# An antibody Fv against a phage tail assembly protein

Our target was a phage tail assembly protein from Fretibacterium, or possibly one domain of it. Its site spanned several helices and the neighbouring loops, mixing hydrophobic and charged residues.

Here is the target: MQIKLSHPVVSDGTELRVLNLRRPKVRDVLLAAKIGGTDEEKEIRVLANLCEVAPDVVEELDMADYKKLQDGYRSFFEEDGRA

And here is the starting Fv: VH: QVQLKESGPGLVAPSQSLSITCTVSGFSITRYAVHWVRQPPGKGLEWLGVIAYDGLPIYNSALMSRVSISKDNSKSQVFLKMKSLQTDDTAMYYCARLRIYPSTNPDSMSYWGQGTSVTVSS VL: QAVVTQESALTTSPGETVTLTCRSSTGASIGLYYINWVQEKPDHLFTGLIGGTSNRLPGVPARFSGSLIGDKAALTITGAQTEDEAIYFCALSRLLSMVFGGGTKLTVL

Predicted starting complex, target first:
């Protein structure tokens, strides 16, 4: 799933304008749970893993773009109704 | 018409396991997620977890060591299992289909089961 | 895990506008949650009112609306009716969690 950023972010000197969010697996959720932390920190880690970027890339996103990642993740839970 | 119905044991001894079955009709659990929620007597609601349409479960992190959610698509059934019950697990247990995020679909509603009472007592 | 805070009780009168609020204890932006509102009537009769923060569910009377106000989610009943006397729960949903508030008992006198 392609997520276009309204506010591009820089990662290792490269400007990112698009993030590619892959379908989550049970392993992705379990890895976040092992690290611990707040629900916010775990969520950032899951999204970073699904986009194959460092967590600090997700932390630097504009809130509107972060919301797009959340909505993309949620779309994998219900085919018609979106969990 | 959409319905969810919980069936559970009623009474469970401490340290034992709980199994509750949610039987659904009027929709497919291959298209909608199903949530589990409980309400202790005189208290508010506690979310236990959800199983997505493709079978991915997400659990309340405070309970995830004791909770398991699974389903059988062919029987239209969702299962809640909890282990190591204590008296504070006494509650009404509900399965529900919840409208979580924005939708323009007029059939995108929330539906709750009637609940099943579980008492944990020696 | 976040604690979700609601007013424990509110009293209103038929025809008045009343607003119930819901917030997280973690200080996280309320805009990162989807908020659901659920009505409980005797005996454990749960009815979904609002999903996706502001979307009134089908068949729910137009007097119910959901919104964000500052750092809080809000359920507003414009022109309360005697049948609106109930317990109202909000649920704050993120990707890995859903947390219910303690519920607000609304009395309509």
């Amino acid at each position: 799933m392609q997520i276009k950023l309204s506010h591009p972010v820089v990662s290792d000197g490269t400007e990112l304008r698009v993030l590619n969010l892959r379908r989550p697996k049970v392993r992705d959720v379990l890895l976040a749970a092992k690290i611990g932390g707040t629900d916010e920190e775990k969520e950032i880690r899951v999204l970073a893993n699904l986009c194959e970027v460092a967590p600090d890339v997700v932390e630097e996103l504009d809130m509107a773009d972060y919301k797009k990642l959340q909505d993309g993740y949620r779309s994998f839970f219900e085919e018609d109704g979106r969990a | 018409q959409v319905q969810l119905k919980e069936s559970g044991p009623g009474l469970v001894a401490p340290s034992q396991s709980l199994s509750i079955t949610c039987t659904v009709s009027g929709f497919s659990i291959t298209r909608y997620a199903v949530h589990w929620v409980r309400q202790p007597p005189g208290k508010g609601l506690e979310w236990l977890g959800v199983i997505a349409y493709d079978g991915l479960p997400i659990y309340n992190s405070a309970l995830m060591s004791r909770v398991s959610i699974s389903k059988d698509n062919s029987k239209s059934q969702v299962f809640l299992k909890m282990k190591s019950l204590q008296t504070d697990d006494t509650a009404m247990y509900y399965c529900a289909r919840l409208r979580i995020y924005p939708s323009t679909n007029p059939d995108s509603m929330s539906y709750w089961g009637q609940g099943t009472s579980v008492t944990v007592s020696s | 895990q976040a604690v979700v805070t609601q007013e424990s009780a509110l009293t209103t009168s038929p025809g008045e506008t009343v607003t119930l609020t819901c917030r997280s204890s973690t200080g996280a932006s309320i805009g990162l949650y989807y908020i659901n509102w659920v009505q409980e009537k005797p005996d454990h009769l749960f009815t979904g009112l609002i999903g996706g923060t502001s979307n009134r569910l089908p068949g729910v009377p137009a007097r119910f609306s959901g919104s964000l106000i500052g750092d809080k989610a809000a359920l507003t009943i414009t022109g309360a009716q005697t049948e609106d006397e109930a317990i109202y729960f909000c649920a704050l949903s993120r990707l890995l969690s859903m947390v219910f508030g303690g519920g607000t008992k609304l009395t309509v006198l």

The structures and effects I describe came from a prediction model, and real binding may differ. H: and L: mark the antibody's heavy and light chains, target residues have no prefix, and numbering runs sequentially along each chain. Each mutant was made from the best design so far, the parent, and compared with it.

## CDR-L1 and CDR-H3

We begin with L to I at position L:32, where computed binding went down. In CDR-L1, the leucine had rested against M63, Y66 and Q70, with a backbone hydrogen bond to Q70. The mutant could not be placed confidently, so its contacts offered no explanation. The parent stayed.

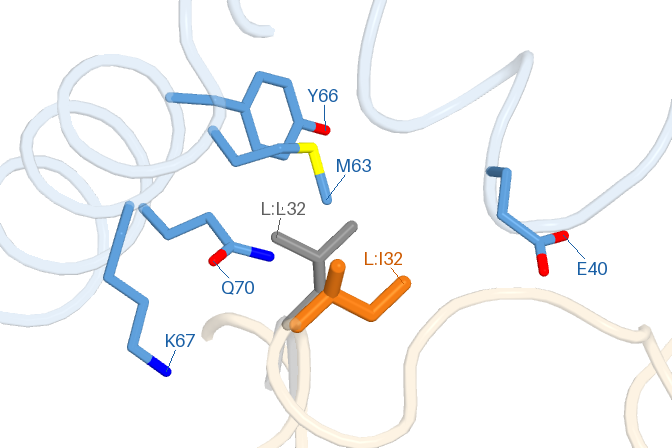
L to I at position L:32, laid onto the parent's pose, with the old side chain gray, the new one orange, and target residues including M63, Y66 and Q70 blue. In every panel, a dashed line is a polar contact in that particular model; the text counts only contacts that most of the models share.

With I to E at position H:100, computed binding was about unchanged. This CDR-H3 isoleucine had no steady partner, whereas glutamate formed a salt bridge with R74. Elsewhere, H:Y32 met E78 and L:Y34 met Q70, but L:L32 lost its packing against Q70 and L:L95 against R74. Perhaps these changes cancelled out. The mutation was not kept.

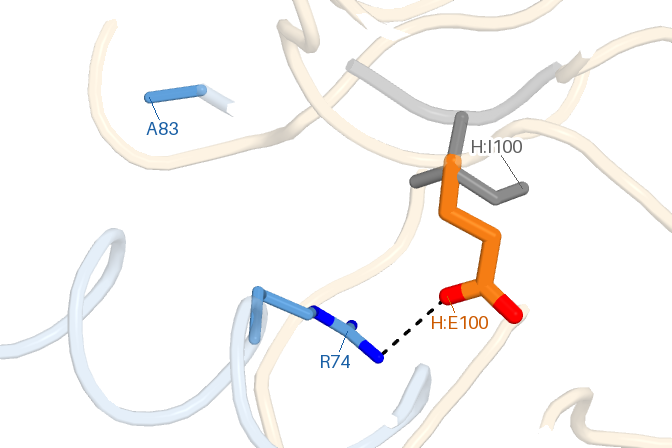
I to E at position H:100, with target residues R74 and A83.

Next door, Y to G at position H:101 also left computed binding level. The ring's contact with R74 gave way to a backbone hydrogen bond to E78. CDR-H1 gained backbone bonds to E78 and D80, while some packing elsewhere disappeared. The ring seemed dispensable, but the parent stayed.

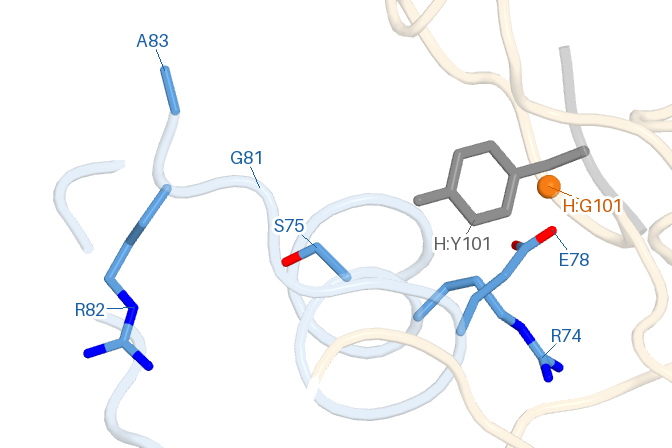
Y to G at position H:101, with target residues including R74 and E78.

R to K at position H:99, together with Y to T at position L:33, sent computed binding down. The arginine had held no steady contact, and the tyrosine had only grazed E40 and K67. With no reliable pose for the mutant, the cause remained unclear, and both mutations were dropped.

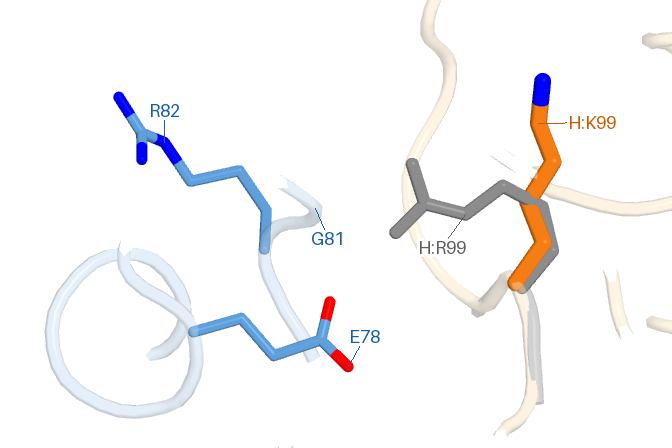
R to K at position H:99, laid onto the parent's pose beside target residues E78, G81 and R82.

## CDR-H2 and the light-chain loops

Now take Y to K at position H:53 with R to G at position L:94. Computed binding went up sharply. In CDR-H2, lysine preserved the tyrosine's contacts with F76, F77 and E78, including the backbone pairing with F77. It gave up R23 and E79 and hydrogen-bonded to the backbone of S75.

In CDR-L3, glycine surrendered the arginine's salt bridges with E40 and E43, while L:Y33 gained a hydrogen bond to E40. So losing salt bridges was compatible with a better prediction, although we cannot divide the credit between the mutations. This mutant became the parent.

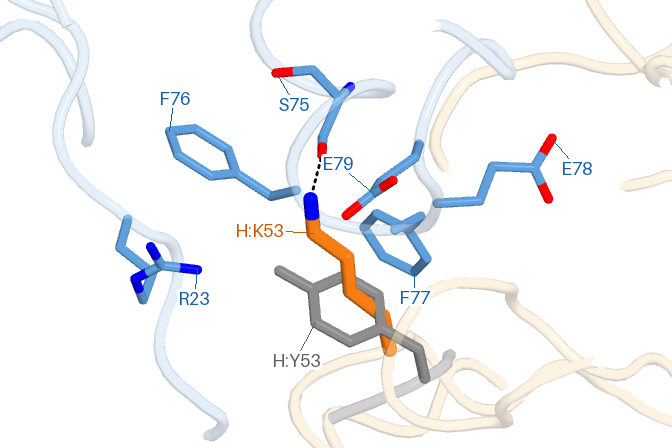
Y to K at position H:53, with target residues R23 and S75 through E79.

After Y to W at position L:34, computed binding went down. Tyrosine had hydrogen-bonded to D71 and leaned on R74. Tryptophan lay against K67 instead, and H:Y101 lost touch with E78 and D80. The smaller ring and its hydroxyl probably suited the spot beside D71 better, and tyrosine stayed.

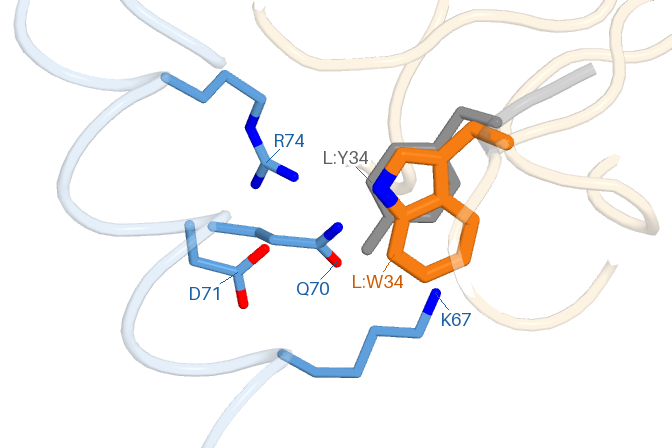
Y to W at position L:34, with target residues K67, Q70, D71 and R74.

Then came K to Y at position H:53 with L to E at position L:96, and computed binding went down steeply. The lysine had engaged S75 through E78, and the leucine had sat against K42 and V46. No dependable pose emerged. Restoring tyrosine may have hurt, as may putting a charge beside hydrophobic V46. Neither was retained.

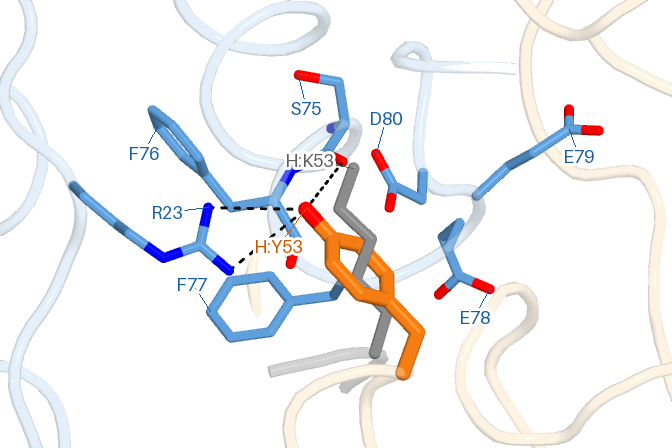
K to Y at position H:53, with target residues R23 and S75 through D80.

A to S at position H:52 brought computed binding up. Both side chains rested on F77, and the only new contact was in the other chain, between L:L96 and E43. Serine might have subtly adjusted the loop while remaining small, but the contacts did not really explain the gain. The parent now carried H:S52.

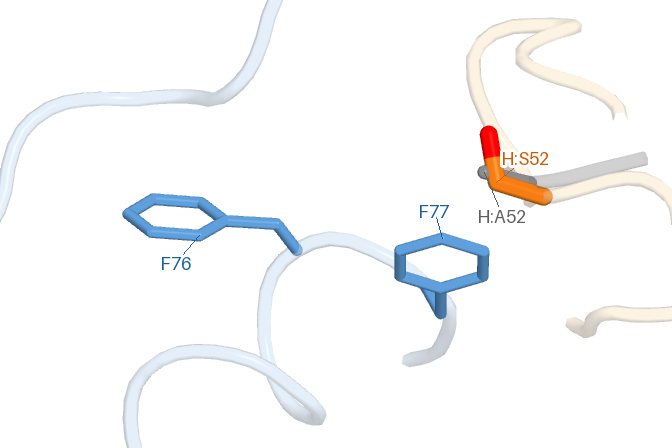
A to S at position H:52, with target residues F76 and F77.

Y to Q at position H:32 and S to G at position H:52 made little difference to computed binding. Glutamine traded the tyrosine's contacts with E78, R82 and A83 for a hydrogen bond to the E79 backbone. Glycine merely brushed F77, and H:V50 lost contact with that ring. These losses were apparently tolerated, but the parent remained.

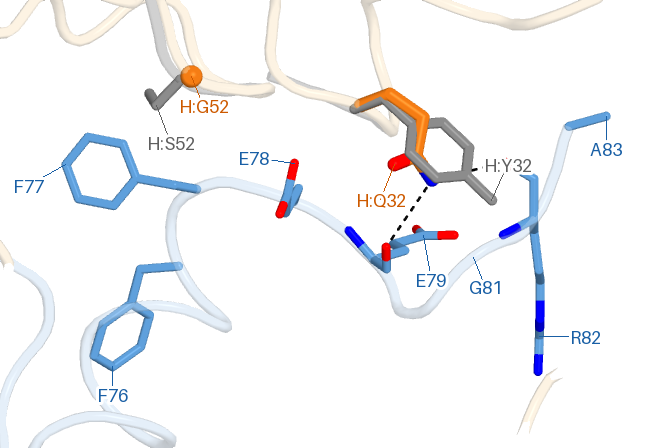
Y to Q at position H:32 and S to G at position H:52, with target residues including F77, E78, E79 and R82.

Another mutant combined S to R at position H:52, I to V at position H:58 and Y to V at position L:33. Computed binding went far down. In the parent, the serine had touched F77, the isoleucine V29 and F77, and the tyrosine E40. Arginine could have crowded F77, but the pose was too uncertain to tell. All three were discarded.

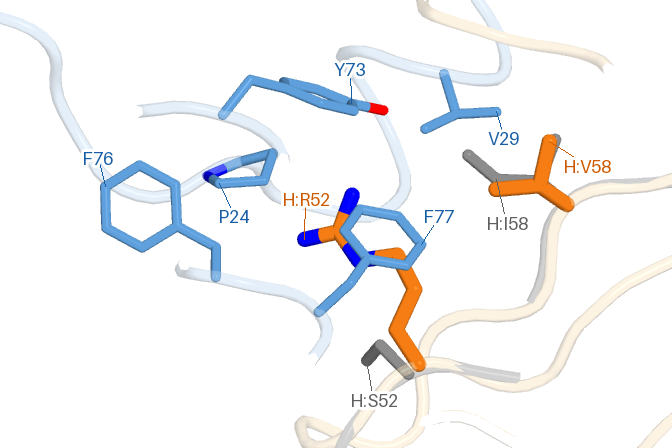
S to R at position H:52 and I to V at position H:58, laid onto the parent's pose near target residues including V29 and F77.

## Along the target's helices and flanking loops

Consider Y to T at position H:101, G to E at position L:31 and L to I at position L:32. Together they moved computed binding up. Threonine only skimmed the target, where tyrosine had lain against R74 and E78. Glutamate made a backbone hydrogen bond to K67. Isoleucine kept E40, M63 and the backbone bond to Q70, but released Y66.

Nearby, L:Y33 switched its hydrogen bond from E40 to D39, L:L95 gained a backbone bond to Y73, and L:L96 reached A32. Remember that the same isoleucine had lowered computed binding on its own, so either its context mattered or its companions outweighed it. All three mutations entered the parent.

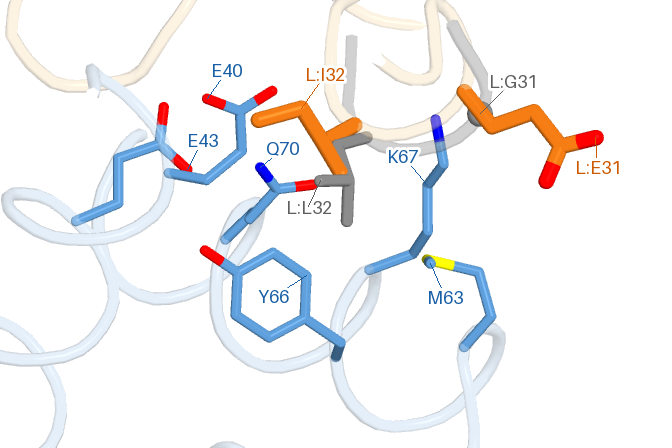
L to I at position L:32 and G to E at position L:31, with target residues including E40, M63, K67 and Q70.

With D to E at position H:54, L to I at position H:56 and Y to R at position L:33, computed binding went down heavily. Glutamate maintained the salt bridge with R23, while isoleucine held V26, V29 and F77 but lost P24. Arginine exchanged the D39 hydrogen bond for salt bridges with E40 and E43. Meanwhile, H:R31 lost its salt bridge with E79 and H:A33 its hydrogen bond to E78, which may have outweighed the gains. The parent stood.

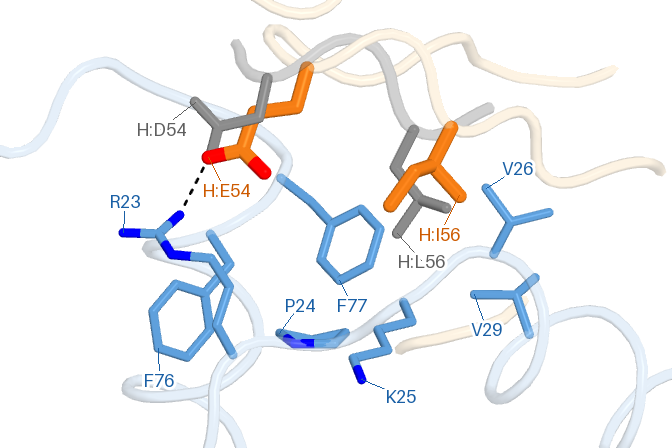
L to I at position H:56 and D to E at position H:54, with target residues including R23, P24, V26 and F77.

L to Y at position L:96 took computed binding down. Leucine had touched A32 and K42, whereas tyrosine spread across A32, E43, V46 and Y73. Across the interface, H:A33 lost its packing against E78 and H:V50 against F77. The bigger ring may have shifted the Fv at the heavy chain's expense. Leucine stayed.

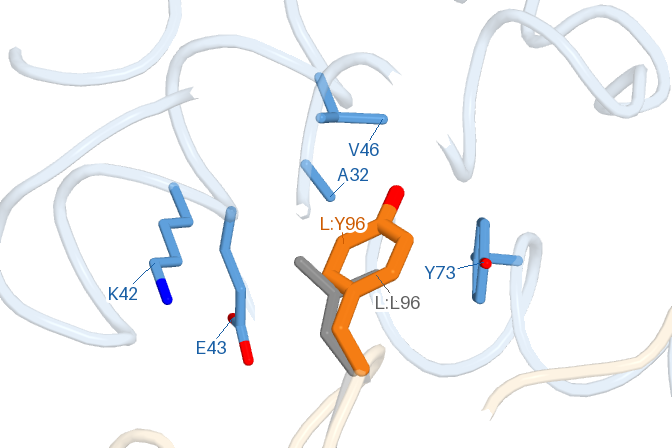
L to Y at position L:96, with target residues A32, K42, E43, V46 and Y73.

When K to Y at position H:53 joined L to M at position H:98 and I to L at position L:32, computed binding went down greatly. Tyrosine regained R23 but lacked the bonds to the S75 and F77 backbones, and H:A33 let go of E78. Position H:98 made little contact either way, while L:L32 swapped E40 for Y66. The lost backbone bonds were a plausible cause, and the mutant was set aside.

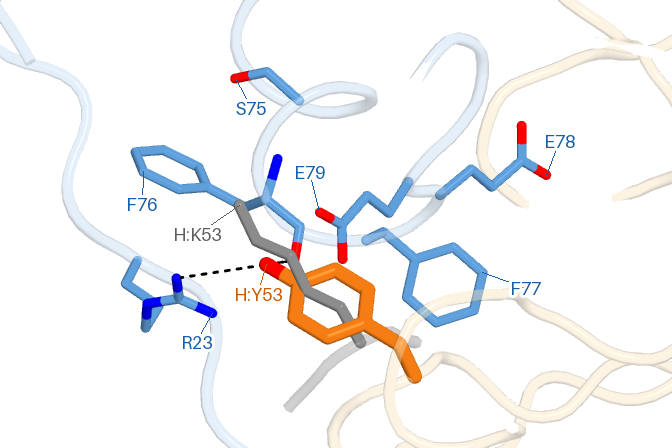
K to Y at position H:53, with target residues including R23, S75 and F77.

For S to M at position H:52, I to R at position L:32 and G to W at position L:94, computed binding went a long way down. The serine had adjoined F77, the isoleucine E40 and M63, and the glycine had scarcely reached E43 and R74. Every replacement was larger, suggesting crowding, though there was no trustworthy pose to check. None was kept.

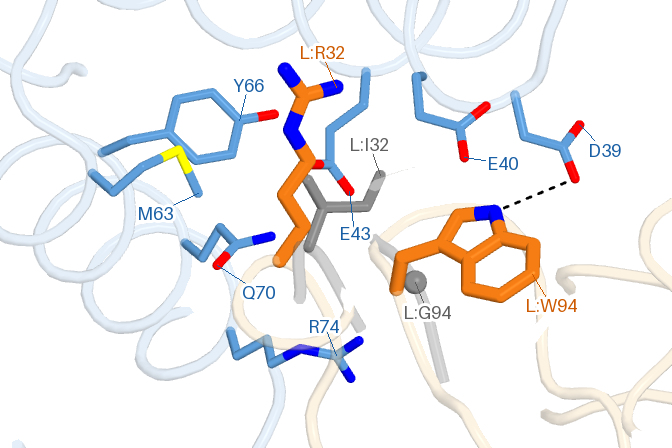
I to R at position L:32 and G to W at position L:94, with target residues including E40, E43, M63 and R74.

## The whole interface

The best design overall carried H:S52, H:K53, H:T101, L:E31, L:I32 and L:G94, and its computed binding was far above that of the start.

Here is its sequence: VH: QVQLKESGPGLVAPSQSLSITCTVSGFSITRYAVHWVRQPPGKGLEWLGVISKDGLPIYNSALMSRVSISKDNSKSQVFLKMKSLQTDDTAMYYCARLRITPSTNPDSMSYWGQGTSVTVSS VL: QAVVTQESALTTSPGETVTLTCRSSTGASIEIYYINWVQEKPDHLFTGLIGGTSNRLPGVPARFSGSLIGDKAALTITGAQTEDEAIYFCALSGLLSMVFGGGTKLTVL

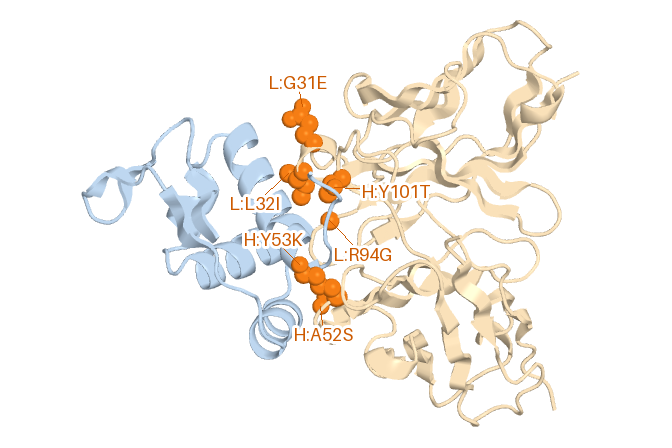
The final complex, with the target pale blue, the binder pale orange, and side chains that differ from the start as orange spheres.

So what did this target want? The predictions favored surrounding F77 with hydrophobic H:A33, H:V50, H:L56 and H:I58, plus a small residue at H:52, preferably serine over alanine. Beside these, acidic H:D54 paired with R23, and H:K53 bonded to the target's backbone. That lysine was favored together with glycine at L:94, though neither was tested alone.

Along the helices, the predictions favored tyrosine at L:34 facing D71, leucines at L:95 and L:96, and an aliphatic residue at L:32 against M63. They disfavored tryptophan at L:34, tyrosine at L:96, and combinations that restored H:Y53, replaced L:Y33 or put bulk at H:52. Above all, they favored preserving the packing and backbone bonds around F77 and E78 over simply adding salt bridges.